Side-chain changes in a minibinder against a bacterial HEAT repeat protein

The starting design is a 64-residue minibinder that sits against a bacterial HEAT repeat domain-containing protein, using two helices and the loop between them. All structures and binding effects described here are inferred by computation, not observed in experiments.

Target sequence: MGPFRETWTKAEVEAVIARGDPAELLYVPLVVSLDPPGRVWAEQICLRLAGHPSPDVRGNALLGLGHLARIFRSLHRRRVQPAIEAGLQDRDPGVRGHASSAAEDVAWYLGWVLAGREHTRGRPVCPR

Starting design: SAAREFLEFARAAASHYLAGNISRKIFYAALESSSKRFSDQLPEREREEIVEEVIREVEERLAR

In silico complex, binder last:
């Protein structure tokens, strides 16, 4: 079965993950975060993939966490925040772009303050 | 180049969509994700042009 049609099951997602092909895996975070059957399951799928060696896969996983923040207005902070912060320091510029998008989402929808973002805007500037 | 890399990714997503492996919703989400990934490397107009080209290629194939 190919990746993801209009309808899908958790078992189909697990089958794609088990096959391990990055060309298929990169779609998993998009599927589970845009039509999540529930927050906990979708979040855990994205967290599993956020450390993947393929920048396409891990970048989409971080973007997906941002989607879930928008949809559910709640995430497991102790697990999600470190994943996004690691993505902001990723060696791959595309992953940093996705992590930045996710960081904006969790800041806006959840009110999180993340390391690596506080020095750019809203910081008081010393008068000179 | 960043433009070639983005175009290759977008065409791969289009190929999956045309093959029935991903839905239209996921195809457009993949285009949006890829555009965001390249936002620091490519101007918005160039990214929009690439997306429009790929969507046009898909629509032409579906028309036949």
């Amino acid at each position: 079965m190919g990746p993801f049609r209009e309808t899908w099951t958790k078992a189909e997602v697990e089958a794609v993950i088990a096959r391990g092909d990055p060309a298929e895996l990169l779609y998993v975070p998009l599927v589970v975060s845009l039509d999540p059957p529930g927050r906990v399951w979708a979040e855990q799928i994205c967290l599993r993939l956020a450390g993947h060696p393929s920048p396409d896969v891990r970048g989409n996983a971080l973007l997906g966490l941002g989607h879930l923040a928008r949809i559910f207005r709640s995430l497991h902070r102790r697990r999600v925040q470190p994943a996004i912060e690691a993505g902001l320091q990723d060696r791959d510029p595309g992953v940093r772009g996705h992590a930045s998008s996710a960081a904006e989402d969790v800041a806006w929808y959840l009110g999180w303050v993340l390391a690596g973002r506080e020095h750019t805007r809203g910081r008081p500037v010393c008068p000179r | 180049s960043a433009a070639r890399e983005f175009l290759e990714f977008a065409r791969a997503a289009a190929s999956h969509y045309l093959a029935g492996n991903i839905s239209r919703k996921i195809f457009y989400a993949a285009l949006e994700s890829s555009s965001k990934r390249f936002s620091d490397q490519l101007p918005e107009r160039e990214r929009e042009e690439i997306v429009e080209e790929v969507i046009r290629e898909v629509e032409e194939r579906l028309a036949r």

On one side of the interface, binder His16, Ile22 and Ala30 gather around target Tyr27, while binder Ile26 and Lys25 meet target Val31 and Leu34, respectively. The binder's connecting loop makes backbone hydrogen bonds with target Phe4. The other side is more polar: binder Ser33 hydrogen-bonds to target Asn60 and His98, and binder Arg37 forms salt bridges with target Asp56 and Asp92. Each variant is made from, and compared with, the parent sequence, meaning the best design so far.

1. In simulations of the complex, the I26Q variant binds far less favorably than the parent sequence. Ile26, on the binder's second helix, rests against target Val31; with glutamine, the binder has no reliable predicted placement. A polar amide probably suits this hydrophobic patch poorly.

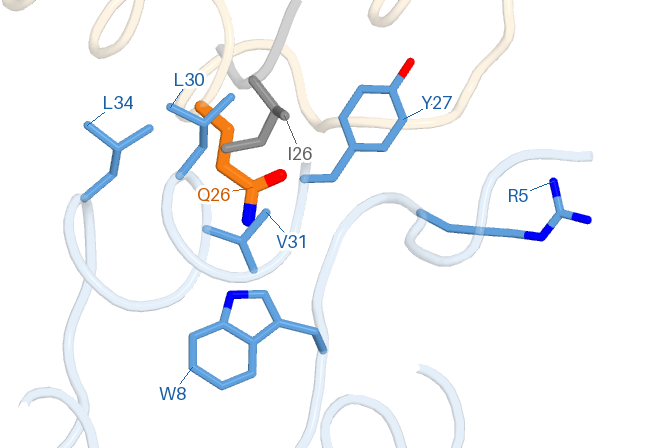
I26Q near target Tyr27, Leu30 and Val31, with the old side chain in gray, the new one in orange and target residues in blue. Only one of the repeated predictions is pictured each time, with dashes for its possible hydrogen bonds; the text goes by what most predictions agree on, which may be fewer bonds.

2. Of the parent sequence and the I26K variant, the better predicted binder is the parent, by far. Again the model cannot place the binder with confidence. The likely cost is stripping water from a charged group beside target Val31, so isoleucine stays.

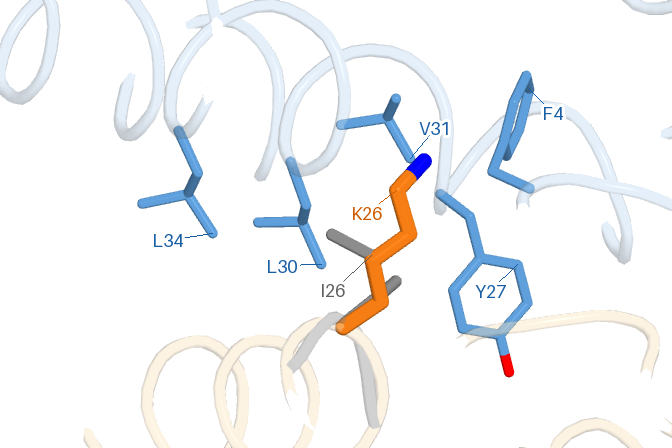
I26K laid onto the parent's pose, near target Phe4, Tyr27 and Val31.

3. With I26L, the binder is predicted to bind the target more readily. Isoleucine meets only target Val31, whereas leucine also reaches Phe4, Tyr27 and Leu30, and binder Asn21, Ser23 and Ser33 each gain a contact. Leucine has the same size but branches farther from the backbone, which may fit the patch better in this sequence context. The change is carried forward.

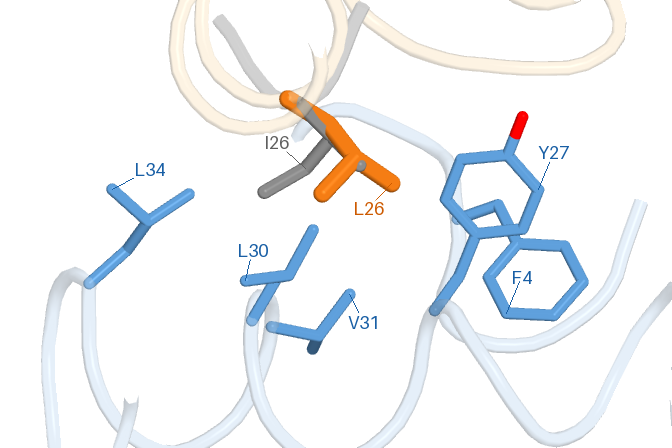
I26L among target Phe4, Tyr27, Leu30, Val31 and Leu34.

4. Carrying F9L, the binder is expected to attach with about equal firmness. Phe9, on the binder's first helix, only grazes target Asp56, and leucine makes no lasting contact. The ring seems to contribute little to binding, and the parent sequence stands.

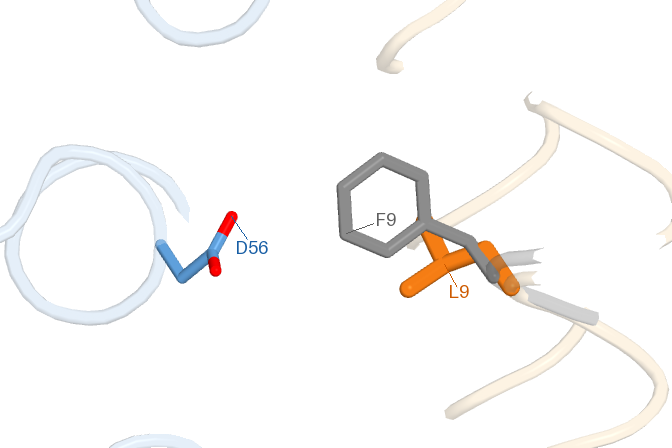
F9L shown with target Asp56.

5. According to the structural model, D40G increases binding. Asp40, in a binder loop, forms a salt bridge with target Arg121, while glycine has no consistent partner, so the local contacts do not explain the gain. Glycine's backbone freedom may let the binder settle differently, and binder Leu26 does now reach target Leu34. This variant becomes the parent sequence.

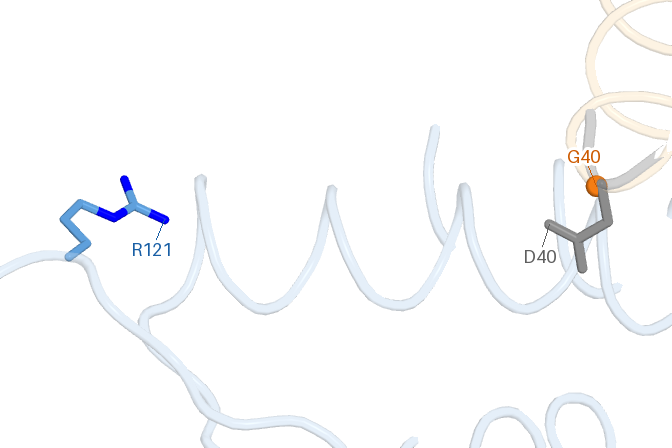
D40G shown with target Arg121.

6. From what the model says, S33L likely diminishes binding greatly. Ser33, on the binder's second helix, touches target Leu30 and hydrogen-bonds to target Asn60 and His98. With leucine, no dependable arrangement emerges. Its side chain cannot make hydrogen bonds and may be too bulky here, so serine is retained.

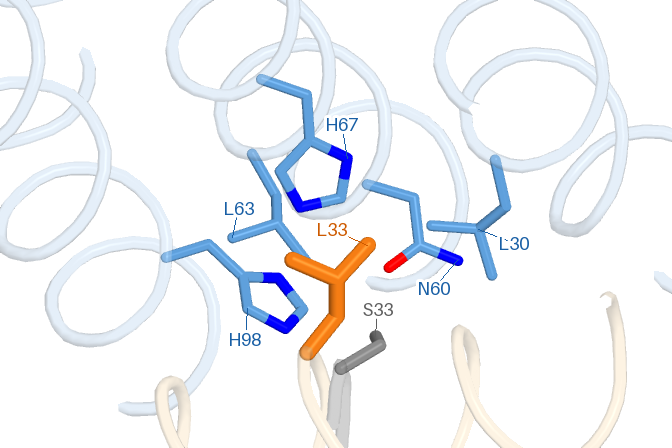
S33L laid onto the parent's pose, near target Leu30, Asn60 and His98.

7. In simulations, the K36A variant binds about as favorably as the parent sequence. Lys36, on the binder's second helix, lies against target Ser101; alanine just brushes target Leu63, Gly97, His98 and Ser101. Neither length nor positive charge appears essential here, but the change is not adopted.

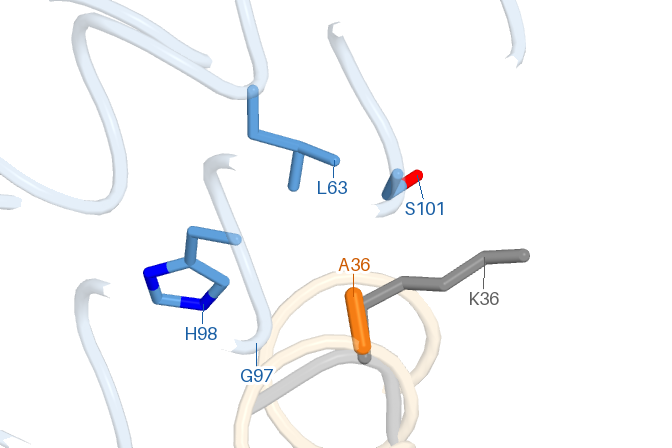
K36A near target Leu63, Gly97, His98 and Ser101.

8. Between the parent sequence and the L26W variant, the model strongly prefers the parent. Binder Leu26 contacts target Phe4, Tyr27, Leu30, Val31 and Leu34, but tryptophan leaves the binder's position uncertain. Its double ring probably overfills the space, suggesting that size matters as well as hydrophobicity.

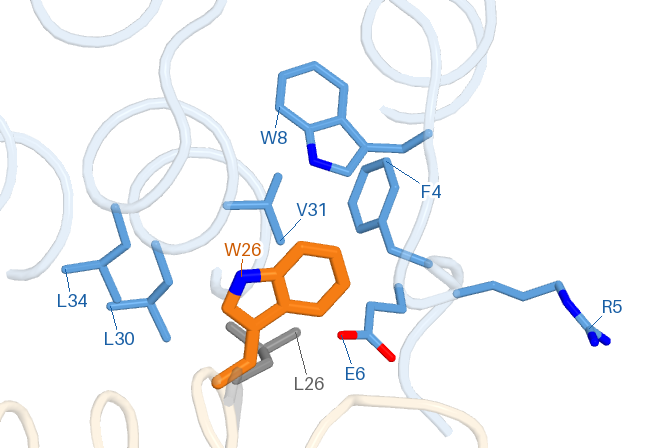
L26W near target Phe4, Trp8, Leu30, Val31 and Leu34.

9. With K36E, the binder is predicted to bind much less readily. Where lysine rests on target Ser101, glutamate hydrogen-bonds to it and touches target His98, while binder Gln41 loses target Pro93. Since alanine is tolerated, the likely problem is the added negative charge, for which a new hydrogen bond need not compensate. Lysine stays.

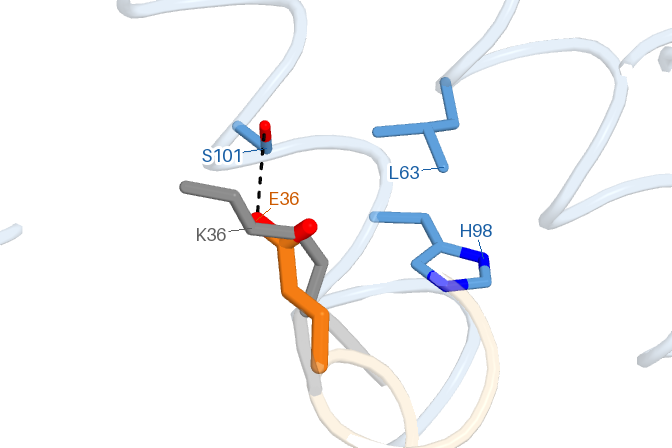
K36E beside target Leu63, His98 and Ser101.

10. Carrying A13I/S35D/R37K, the binder is expected to attach far more firmly. Position 13, on the binder's first helix, skims target Tyr27 before and after. On its second helix, position 35 has no lasting contact in either form, and Lys37 keeps arginine's salt bridge to target Asp56 and contact with His98, but not with Gly94. These contacts do not explain the gain, and no single change can take the credit. All three are carried forward.

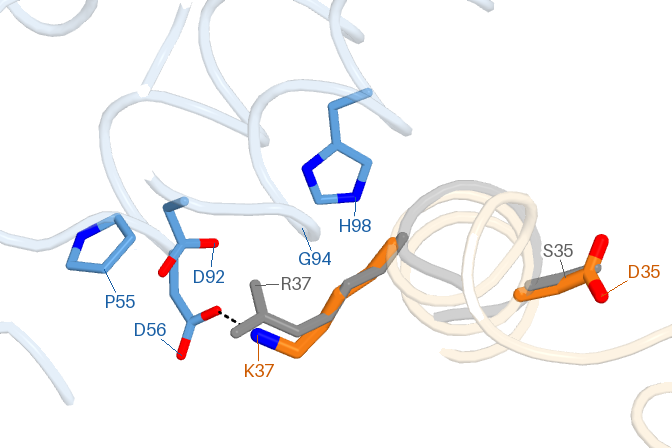
R37K and S35D shown with target Asp56, Asp92, Gly94 and His98.

11. According to the structural model, K37M sharply decreases binding. Methionine lies against target Asp56, Gly94 and His98 but cannot form lysine's salt bridge, and binder Lys36 loses target Ser101. Because the two side chains are similar in size, the result points to a need for positive charge opposite target Asp56. Lysine is kept.

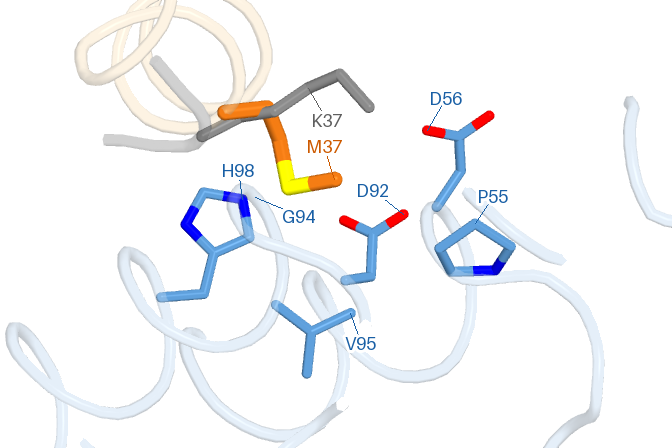
K37M near target Asp56, Gly94 and His98.

12. From what the model says, I13T/N21H/I22M likely has little effect on binding. Binder Thr13 grazes target Tyr27 as isoleucine does. In the binder's loop, Met22 preserves the packing against that ring, and His21 retains only Phe4 among asparagine's faint contacts with the target's N-terminal residues. Binder Leu26 loses target Tyr27, while binder Lys37 gains target Gly94. These positions look tolerant, though opposing effects could cancel, and the parent sequence stands.

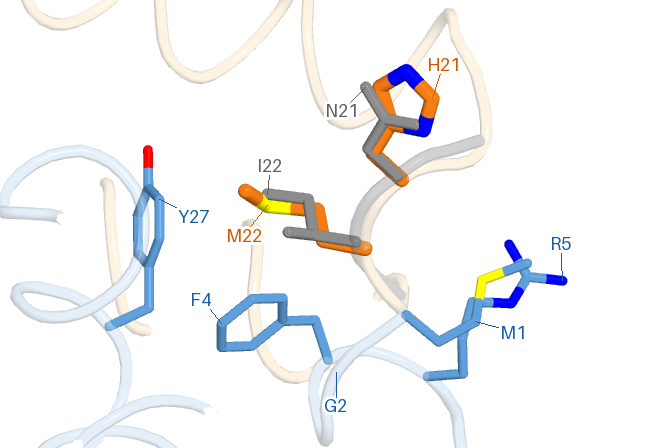
I22M and N21H near target Met1, Phe4, Arg5 and Tyr27.

13. In simulations, the L26I variant binds about as favorably as the parent sequence. Isoleucine holds target Tyr27 and Val31 but gives up Phe4 and Leu30. Leucine remains, yet its advantage in variant 3 seems to depend on the surrounding sequence, which has since changed.

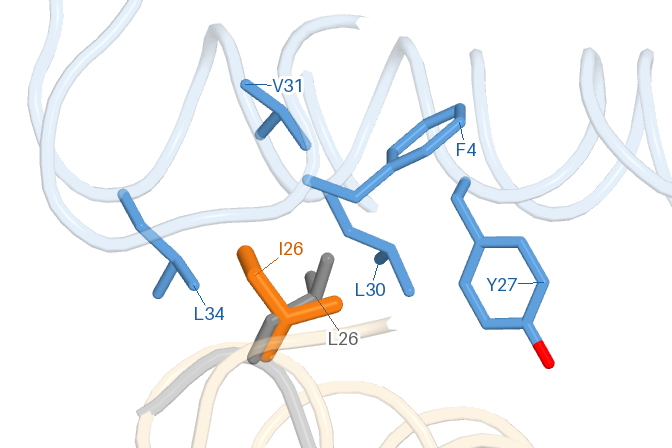
L26I among target Phe4, Tyr27, Leu30 and Val31.

14. Of the parent sequence and the Q41R variant, neither is clearly the better predicted binder. At this binder loop position both side chains rest on target Pro93, and the added charge finds no salt-bridge partner. Glutamine stays.

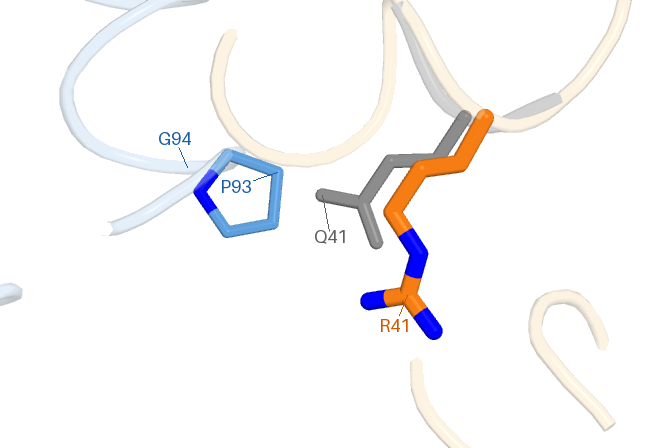
Q41R beside target Pro93 and Gly94.

15. With G20F, the binder is predicted to bind much as before. This binder loop residue hydrogen-bonds to target Arg5 through its backbone in both cases, which may explain why the side chain matters little. A new hydrogen bond from binder His16 to target Tyr27 brings no evident benefit, and glycine is retained.

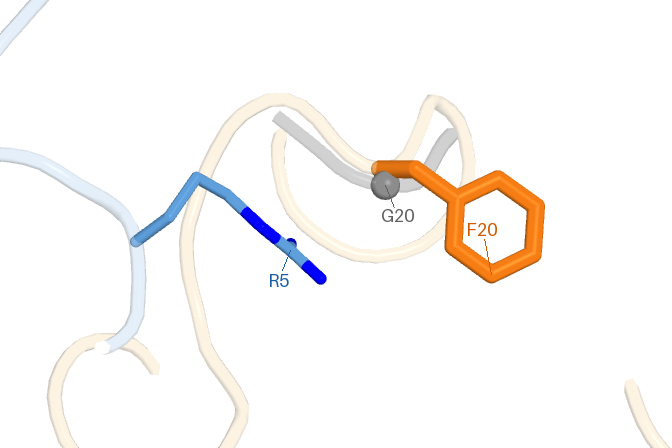
G20F shown with target Arg5.

16. Carrying I13L, the binder is expected to attach about as firmly. Leucine sits more fully against target Tyr27 than isoleucine does, but closer packing here apparently adds little. The change is not kept.

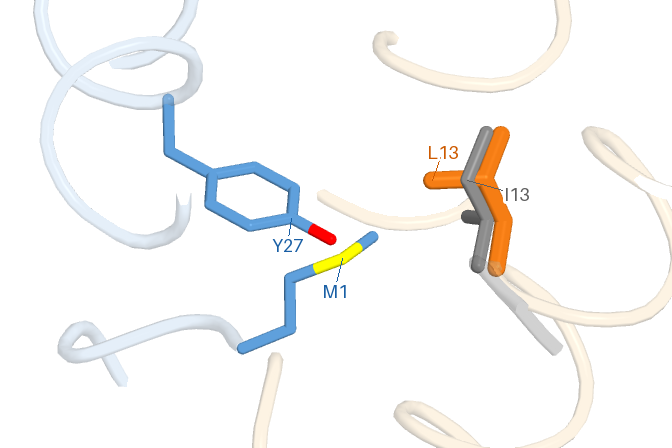
I13L near target Met1 and Tyr27.

The best design overall is variant 10, which carries A13I/I26L/S35D/R37K/D40G. It is predicted to bind far better than the starting design, with a confidently modelled interface.

Final design: SAAREFLEFARAIASHYLAGNISRKLFYAALESSDKKFSGQLPEREREEIVEEVIREVEERLAR

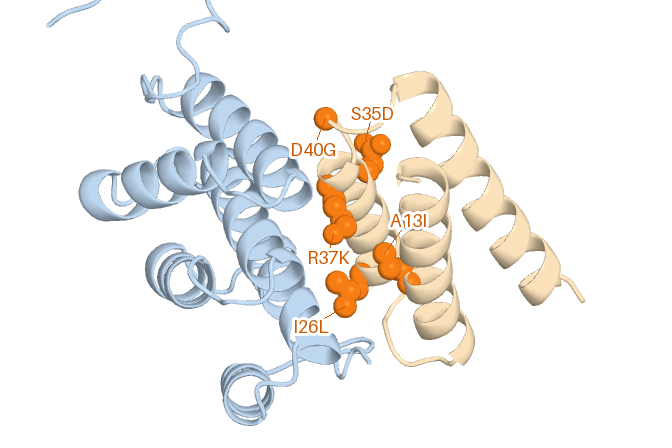
The final complex, with the target in pale blue, the binder in pale orange and side chains that differ from the start as orange spheres.

Against this target, the predictions favor three anchors on the binder's second helix. Position 26 calls for a medium aliphatic side chain, leucine or isoleucine, on the patch around target Tyr27 and Val31. Position 33 suits a small hydrogen-bonding serine facing target Asn60 and His98. Position 37 calls for a positive charge opposite target Asp56.

The predictions also favor glycine over aspartate at binder position 40, and A13I/S35D/R37K as a set. Binder positions 9, 13, 20 to 22 and 41 tolerate the alternatives tried, and 36 accepts alanine. What to avoid, by the same predictions, is a polar, charged or very large residue at 26, a bulky hydrophobic one at 33, a negative charge at 36, and loss of the positive charge at 37.